A glutamate sits in a loop beside the helices of this site, offering both its acidic side chain and its backbone for hydrogen bonding. The target is a DUF559 domain-containing protein from Gloeocapsopsis, and the binder is a nanobody. Nothing here is measured in a laboratory: structures and outcomes alike are computed.

Target: MPALSDTYSTNIQHILSDALTSAGIEHIQNHCLDGYHFNFAFPGHKLIVEVDSNKYSGNLYKKAEQKADDQQRDARLNQLGYQVIRYSNQAVKNSTKGVVLSIQRHLLACQAQKTK

Starting nanobody: QVQLVESGGGLVQPGGSLRLSCVDSRSGFGLRLKNWYRQAPGKERELVAALFPLGDTYYADSVKGRFTISRDNAKNTVYLQMRDLKPEDTAVYYCNLRILGSPKDAPWGQGTQVTVSS

Folding the sequences together gives this model.
Amino acid sequence: MPALSDTYSTNIQHILSDALTSAGIEHIQNHCLDGYHFNFAFPGHKLIVEVDSNKYSGNLYKKAEQKADDQQRDARLNQLGYQVIRYSNQAVKNSTKGVVLSIQRHLLACQAQKTK
Amino acid sequence: QVQLVESGGGLVQPGGSLRLSCVDSRSGFGLRLKNWYRQAPGKERELVAALFPLGDTYYADSVKGRFTISRDNAKNTVYLQMRDLKPEDTAVYYCNLRILGSPKDAPWGQGTQVTVSS
Repeated sequence: MPALSDTYSTNIQHILSDALTSAGIEHIQNHCLDGYHFNFAFPGHKLIVEVDSNKYSGNLYKKAEQKADDQQRDARLNQLGYQVIRYSNQAVKNSTKGVVLSIQRHLLACQAQKTK
Repeated sequence: QVQLVESGGGLVQPGGSLRLSCVDSRSGFGLRLKNWYRQAPGKERELVAALFPLGDTYYADSVKGRFTISRDNAKNTVYLQMRDLKPEDTAVYYCNLRILGSPKDAPWGQGTQVTVSS
């Protein structure tokens, strides 16, 4: 029987994917880059978007370990020219339009167009 | 291959107004980010205004309050309404429409000349 948090996280990712599609924003889900898997990727804009669950709520040891792992991943991606942005499940569910607007602004600010 | 056609440029006095149009004959117009760029002689091309598919907008500081971007999806047309034009607005104006998040290059139109001169 699958865990409720895994089913909940999958539903939240579908909410964001549908909202991005409705906004005309092309994205890749479950993208593999440098051996890591990411929820959402925009390779032409060197942007990674992660939707973080609170699955280690109440376990400070696991939360600290996850935070350190995320920092190491982010530093590696930053060296490759990527920006990593994280949103909580709650933000995606409760403020979906705000999350999409934030992503739009980041994509506009990134390398969205080739220079001459 | 001409996919984007800009029009509406011309010679205008300072303080005047012009409305630029850009027709995109490709399918999928409503989903594209609509951009207007301009390039003055000897300068780099700069983003002037953008209109997101869901209606949010961006304007460069130099044109904020004077320029308005809009669209008509049924006519596959994006507009740039320019008011209170200044000599510094003299440039070739280009539309460029692209799917946000896509790695694909978007085509450029031929551009339309705007000249603000007394």

That glutamate is the target's E26. Numbering is sequential along each chain, not by an antibody scheme. Replacements are always in the binder, and each variant is compared with the baseline, the best design so far.

## Two CDR3 positions

Is the I99H/P103I variant predicted to bind more tightly than the baseline? No, far less tightly. I99 only grazes the target's G24 and E26, and P103 its E26 and G44. The variant has no reliable placement, and such light contacts do not explain why.

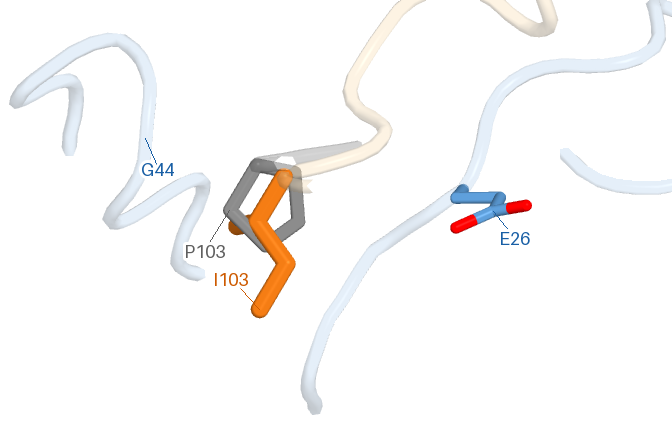
P103I near the target's E26 and G44, with the old side chain gray, the new orange and target residues blue. Each close-up shows one of several predicted models, with close polar atoms joined by dashes; some don't hold up in repeat predictions, and the text doesn't count them.

## Arginine in CDR1

If the baseline acquires L31R, which way does predicted binding move? Upward. L31 rests against the target's G24, while arginine hardly reaches it, so the contacts leave the gain unexplained. L31R joins the baseline.

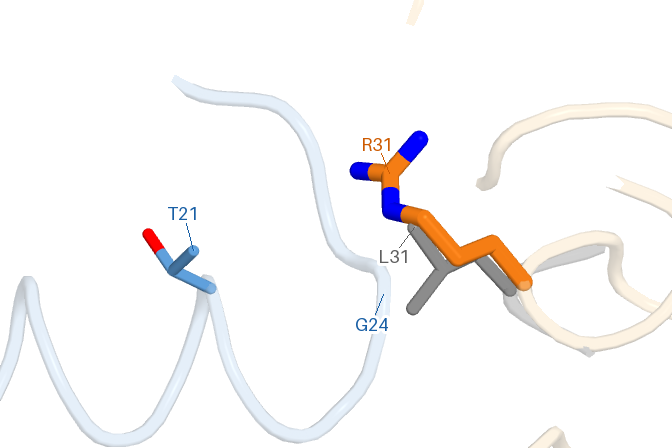
L31R near the target's T21 and G24.

## An isomer in CDR3

What would you expect L100I to do to binding? Probably weaken it greatly. L100 nestles against the target's I25, Q104 and L107 and pairs backbone to backbone with E26. With isoleucine, no dependable complex emerges. Both are equally large and hydrophobic, so branching nearer the backbone may be what spoils the fit.

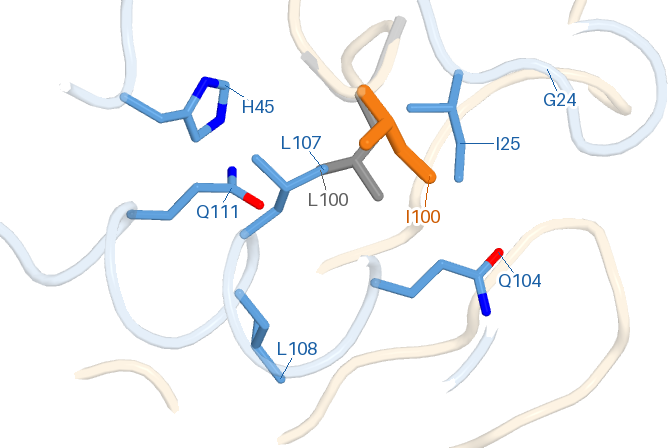
L100I among the target's I25, Q104, L107 and neighbors.

## Glycine and serine

Is predicted binding enhanced by F52G/P103S? Yes, it is. In CDR2, glycine gives up most of the ring's contact with the target's Q104 and L108. In CDR3, serine hydrogen-bonds to the backbone of the target's G44, which proline merely brushed.

Elsewhere, R31 bonds to the target's T21 backbone, and framework L47 shifts from the target's L108 to Q111 and A112. P53 and Y58 lose their packing on the target's A23 and L108, respectively. The binder seems to resettle, and neither replacement can take sole credit. Both are kept.

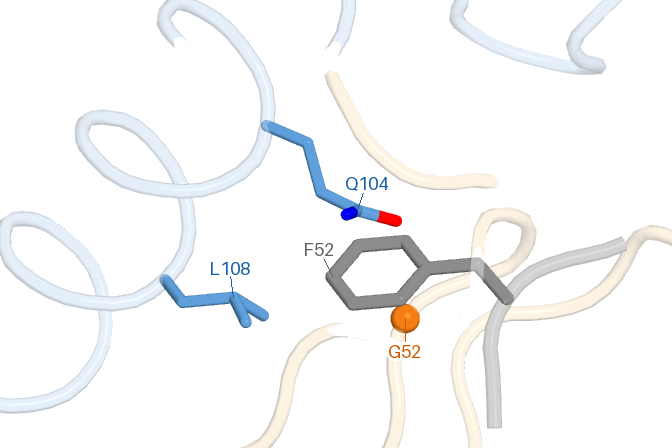
F52G opposite the target's Q104 and L108.

## Across CDR2 and CDR3

Is D56E/L100I/G101Q expected to bind less well than the baseline? Yes, much weaker binding is predicted. D56 lies against the target's Q104 and forms a salt bridge with R105, while G101 skims the target's E26, F42, H45 and L107. The variant's position is uncertain. L100I, already costly alone, could account for that.

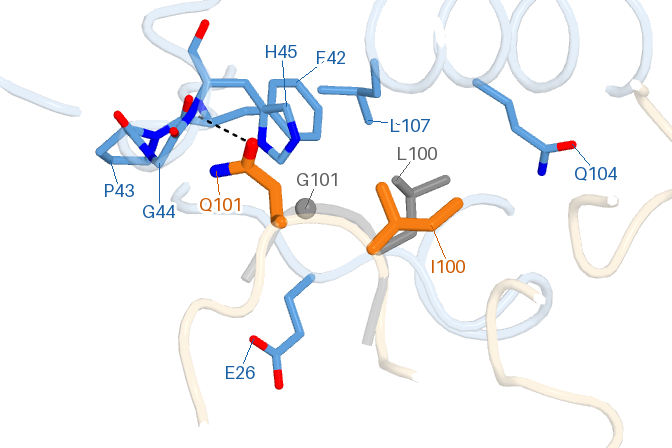
L100I/G101Q near the target's E26, F42, H45, Q104 and L107.

## Neighbors in CDR3

Is G101L/S102N predicted to bind more tightly than the baseline? No, much less tightly, with no convincing placement. S102 touches and hydrogen-bonds to the target's E26. Asparagine may not reproduce that geometry, or leucine may crowd the space that G101 leaves open.

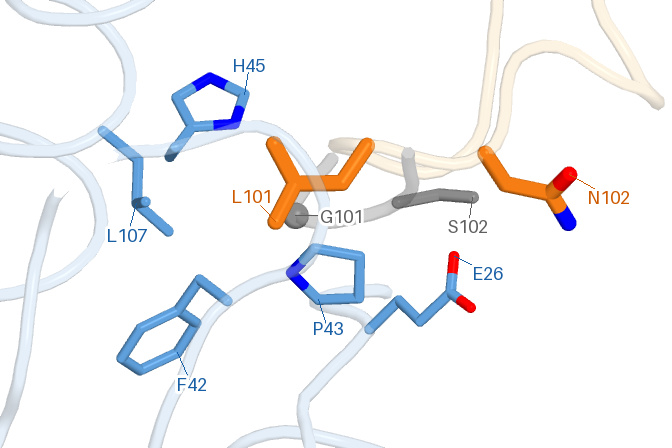
G101L/S102N near the target's E26, F42, H45 and L107.

## Charges in CDR2

Suppose the baseline acquires G52E/P53R/G55D: where does predicted binding go? Sharply downward, most likely. All three original residues lightly touch the target's Q104, with P53 also near its A23 and I25. No clear complex forms. Perhaps three charges suit this largely uncharged patch poorly, or the loop needs glycine and proline for its shape.

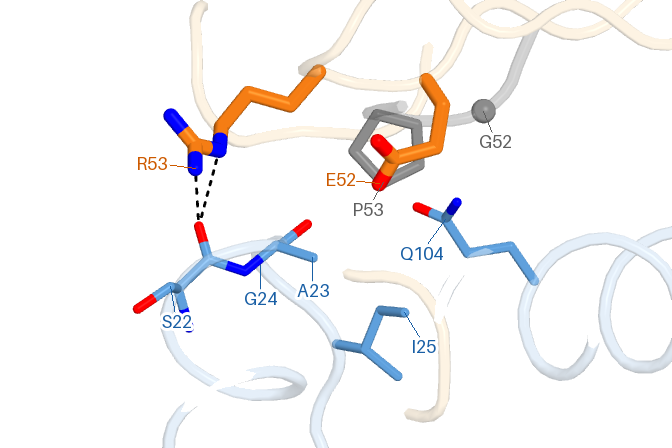
G52E/P53R near the target's A23, I25 and Q104.

## An amide at position 54

What do you expect L54Q to do to binding? Probably weaken it severely. This CDR2 leucine sits against the target's A23, V100, L101 and Q104, and its backbone hydrogen-bonds to Q104. With glutamine, the binder finds no settled position, plausibly because a polar amide is ill suited to so hydrophobic a patch.

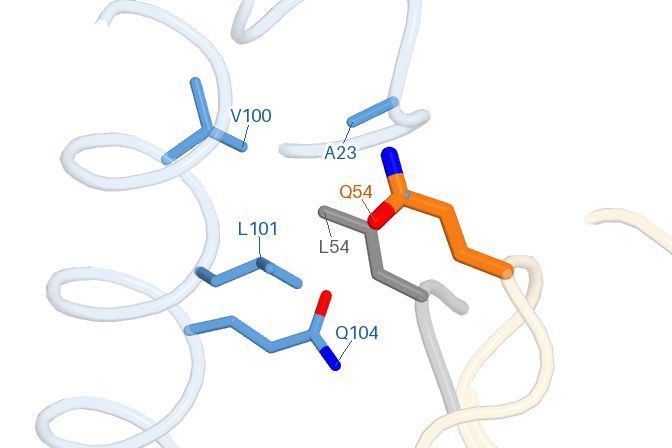
L54Q among the target's A23, V100, L101 and Q104.

## Along CDR3

Does I99V/G101L/S102D enhance predicted binding? No, it greatly diminishes it, leaving no trustworthy placement. Valine trims a residue that scarcely meets the target, and leucine again displaces G101. Aspartate replaces the hydrogen-bond donor to the target's E26 with a like charge. Repulsion is plausible, but cannot be separated from the other effects.

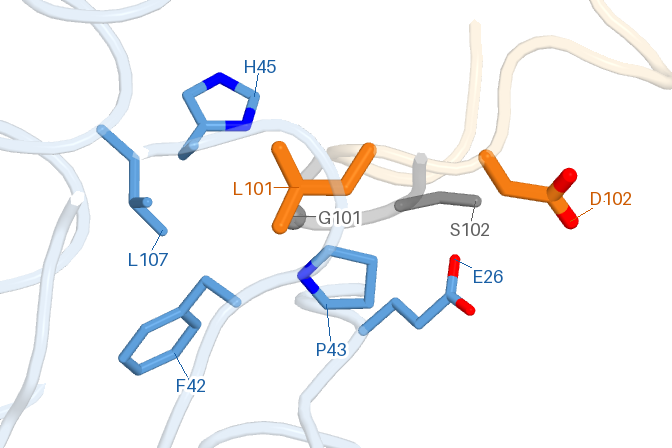
G101L/S102D near the target's E26, F42, H45 and L107.

## The ends of CDR2

Is weaker binding expected from A50V/Y58N? Yes, far weaker binding is predicted. A50 just reaches the target's L108 and Q111, and Y58 leans on its A112. The variant cannot be placed with confidence. Valine may crowd the helix, or the lost aromatic contact may matter.

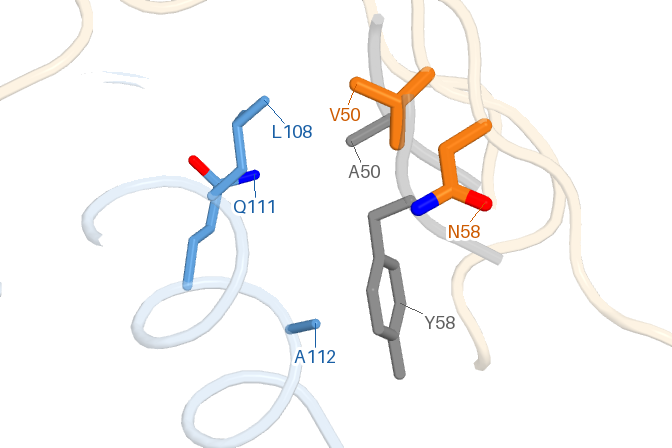
A50V/Y58N facing the target's L108, Q111 and A112.

## Arginine and asparagine

Is G52R/S102N predicted to bind more tightly than the baseline? No, far less tightly, and its position is unclear. Arginine adds bulk and charge opposite the target's Q104 and L108, while asparagine displaces the serine bonded to E26. Either could be responsible.

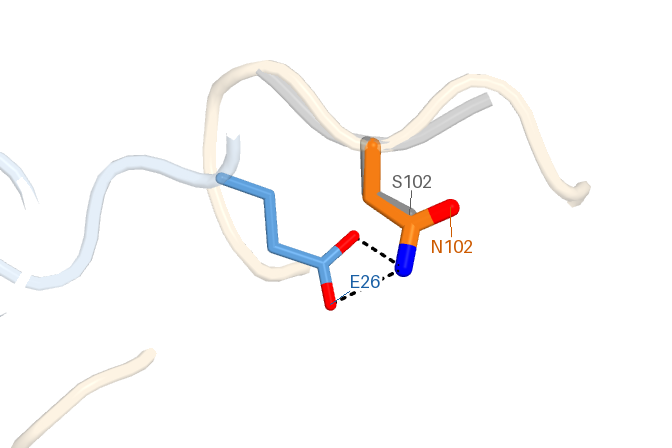
S102N beside the target's E26.

## All three loops

With R31K/D56A/R98P added to the baseline, which way does predicted binding move? Upward, most likely. R31 bonds to the target's backbone at T21 and S22; lysine keeps the S22 bond and lies against G24. Alanine retains contact with the target's Q104 but gives up the R105 salt bridge. R98 only brushed the target's Q111, and proline makes no lasting contact. L54 also loses its packing on the target's V100.

Proline may stiffen CDR3 helpfully, but the contacts do not explain the gain. All three replacements enter the baseline.

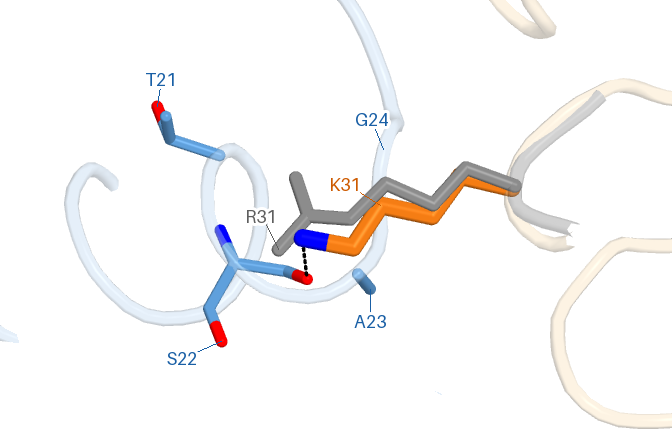
R31K beside the target's T21, S22, A23 and G24.

## An isomer in CDR2

What, if anything, would you expect L54I to do to binding? Probably nothing. Isoleucine keeps the contacts with the target's A23, L101 and Q104, including the hydrogen bond, and adds V100. Together with L54Q, this suggests that hydrophobicity matters here more than exact shape. The baseline keeps leucine.

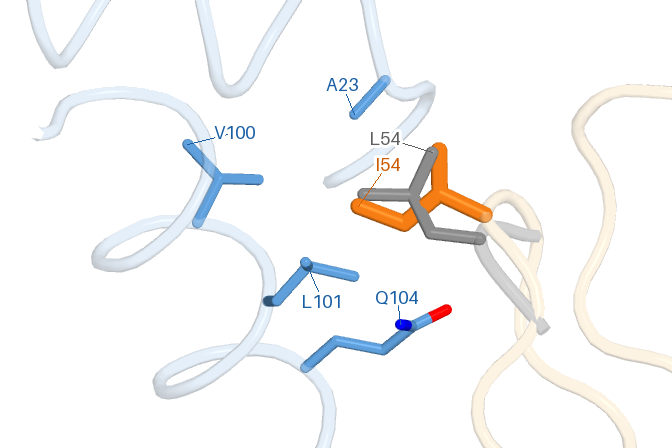
L54I among the target's A23, V100, L101 and Q104.

## Facing the helix

Is predicted binding enhanced by L33Y/A50I/T57N? No, it is greatly diminished. In CDR1, tyrosine trades leucine's contact with the target's L108 for a hydrogen bond to Q111. I50 presses on both those residues, and L100 gains contact with L108, which position 57 still only grazes. However, the binder's N35 loses its hydrogen bond to Q111, and L47 its packing there. The added bulk may displace better contacts.

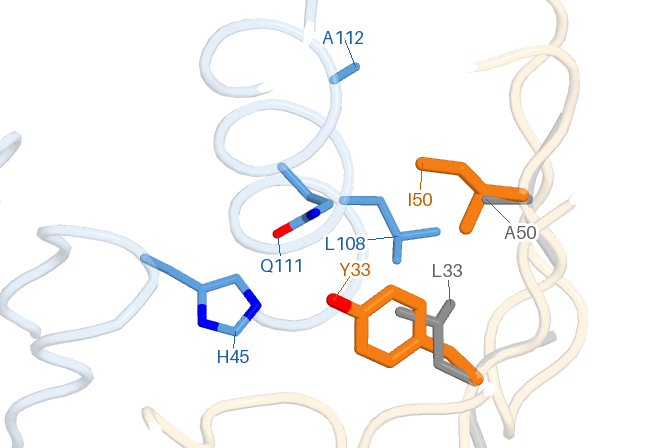
L33Y/A50I near the target's H45, L108, Q111 and A112.

## A ring, an amide and a charge

Would G52F/A56N/I99R be expected to bind less well than the baseline? Yes, much weaker binding is predicted. Phenylalanine again covers the target's Q104 and L108, asparagine bonds to Q104, and arginine gains a bond to the G24 backbone and a salt bridge with E26.

Meanwhile K31 switches from the target's S22 to T21, and Y37 and L47 gain contacts with the target's T115 and L108, respectively. L33 loses its packing on L108, and N35 its bond to Q111. The ring may shift the binder along the helix, though this is not tested alone.

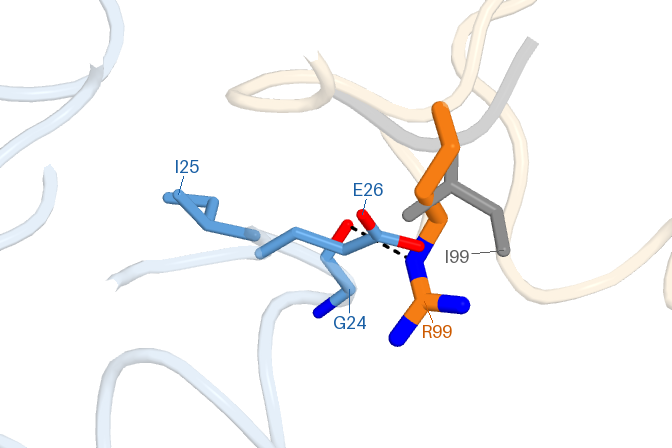
I99R beside the target's G24, I25 and E26.

## Positions 56, 99 and 103

Is A56D/I99R/S103P predicted to bind more tightly than the baseline? No, less tightly. Aspartate restores the salt bridge to the target's R105, and L54 regains the target's V100. This time R99 only skims the target's G24 and E26, while proline loses the hydrogen bond to its G44. That loss may contribute; the salt bridge evidently does not rescue the combination.

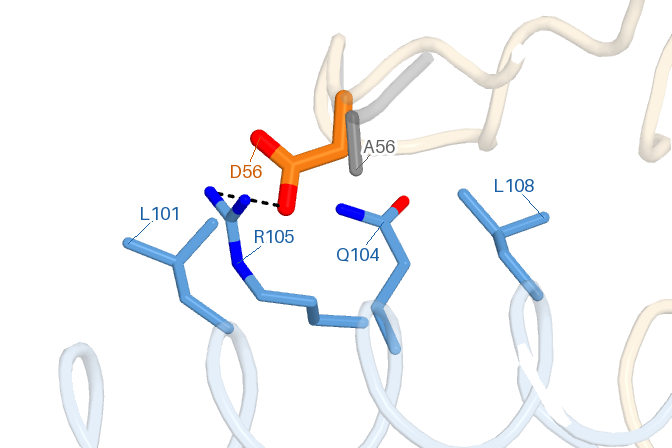
A56D near the target's L101, Q104, R105 and L108.

## Aspartate in CDR3

If the baseline acquires G101D, where does predicted binding go? Steeply downward, most likely. Where glycine made only glancing contacts, aspartate touches the target's F42 and H45 and hydrogen-bonds to H45 and the G44 and H45 backbone. P53, L54 and I99 gain packing too. Yet L100 loses the target's Q104, and S103 its bond to G44. A side chain here may distort the loop, which would also fit the variants carrying leucine or glutamine.

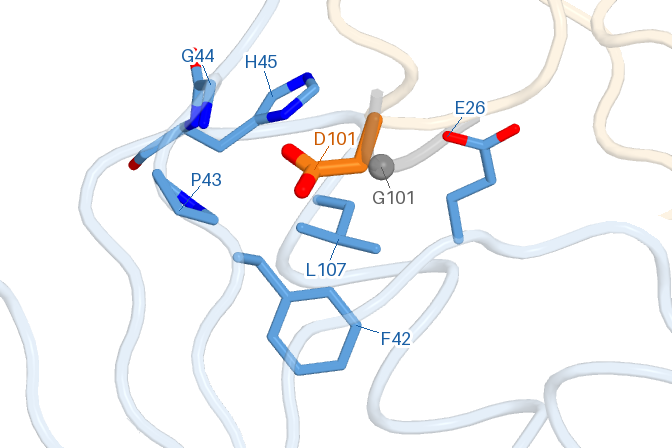
G101D among the target's E26, F42, G44, H45 and L107.

## What the target asks for

The best design carries L31K/F52G/D56A/R98P/P103S and is predicted to bind far better than the start, with a confidently modelled interface.

Final nanobody: QVQLVESGGGLVQPGGSLRLSCVDSRSGFGKRLKNWYRQAPGKERELVAALGPLGATYYADSVKGRFTISRDNAKNTVYLQMRDLKPEDTAVYYCNLPILGSSKDAPWGQGTQVTVSS

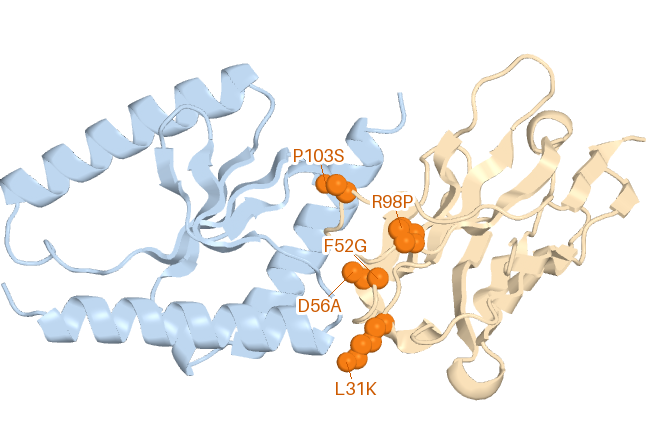
The final complex, with the target pale blue, the binder pale orange and changed side chains as orange spheres.

In CDR3, the predictions favor leucine at 100 against the target's I25, Q104 and L107, followed by glycine at 101. Serines at 102 and 103 bond to the target's E26 and G44. In CDR2, they favor leucine or isoleucine at 54 for the patch around the target's A23 and L101, and in CDR1, lysine or arginine at 31 beside its S22 and G24.

The binder's L33, N35, L47 and Y58 hold the target's helix from L108 to A112. Small residues at 50, 52 and 56 and proline at 98 belong to the favored design, though none is tested alone.

The predictions disfavor isoleucine at 100, glutamine at 54 and aspartate at 101, as well as every combination that replaces S102 or enlarges positions 50 or 52. Extra hydrogen bonds and salt bridges do not appear to pay when existing contacts are lost in exchange.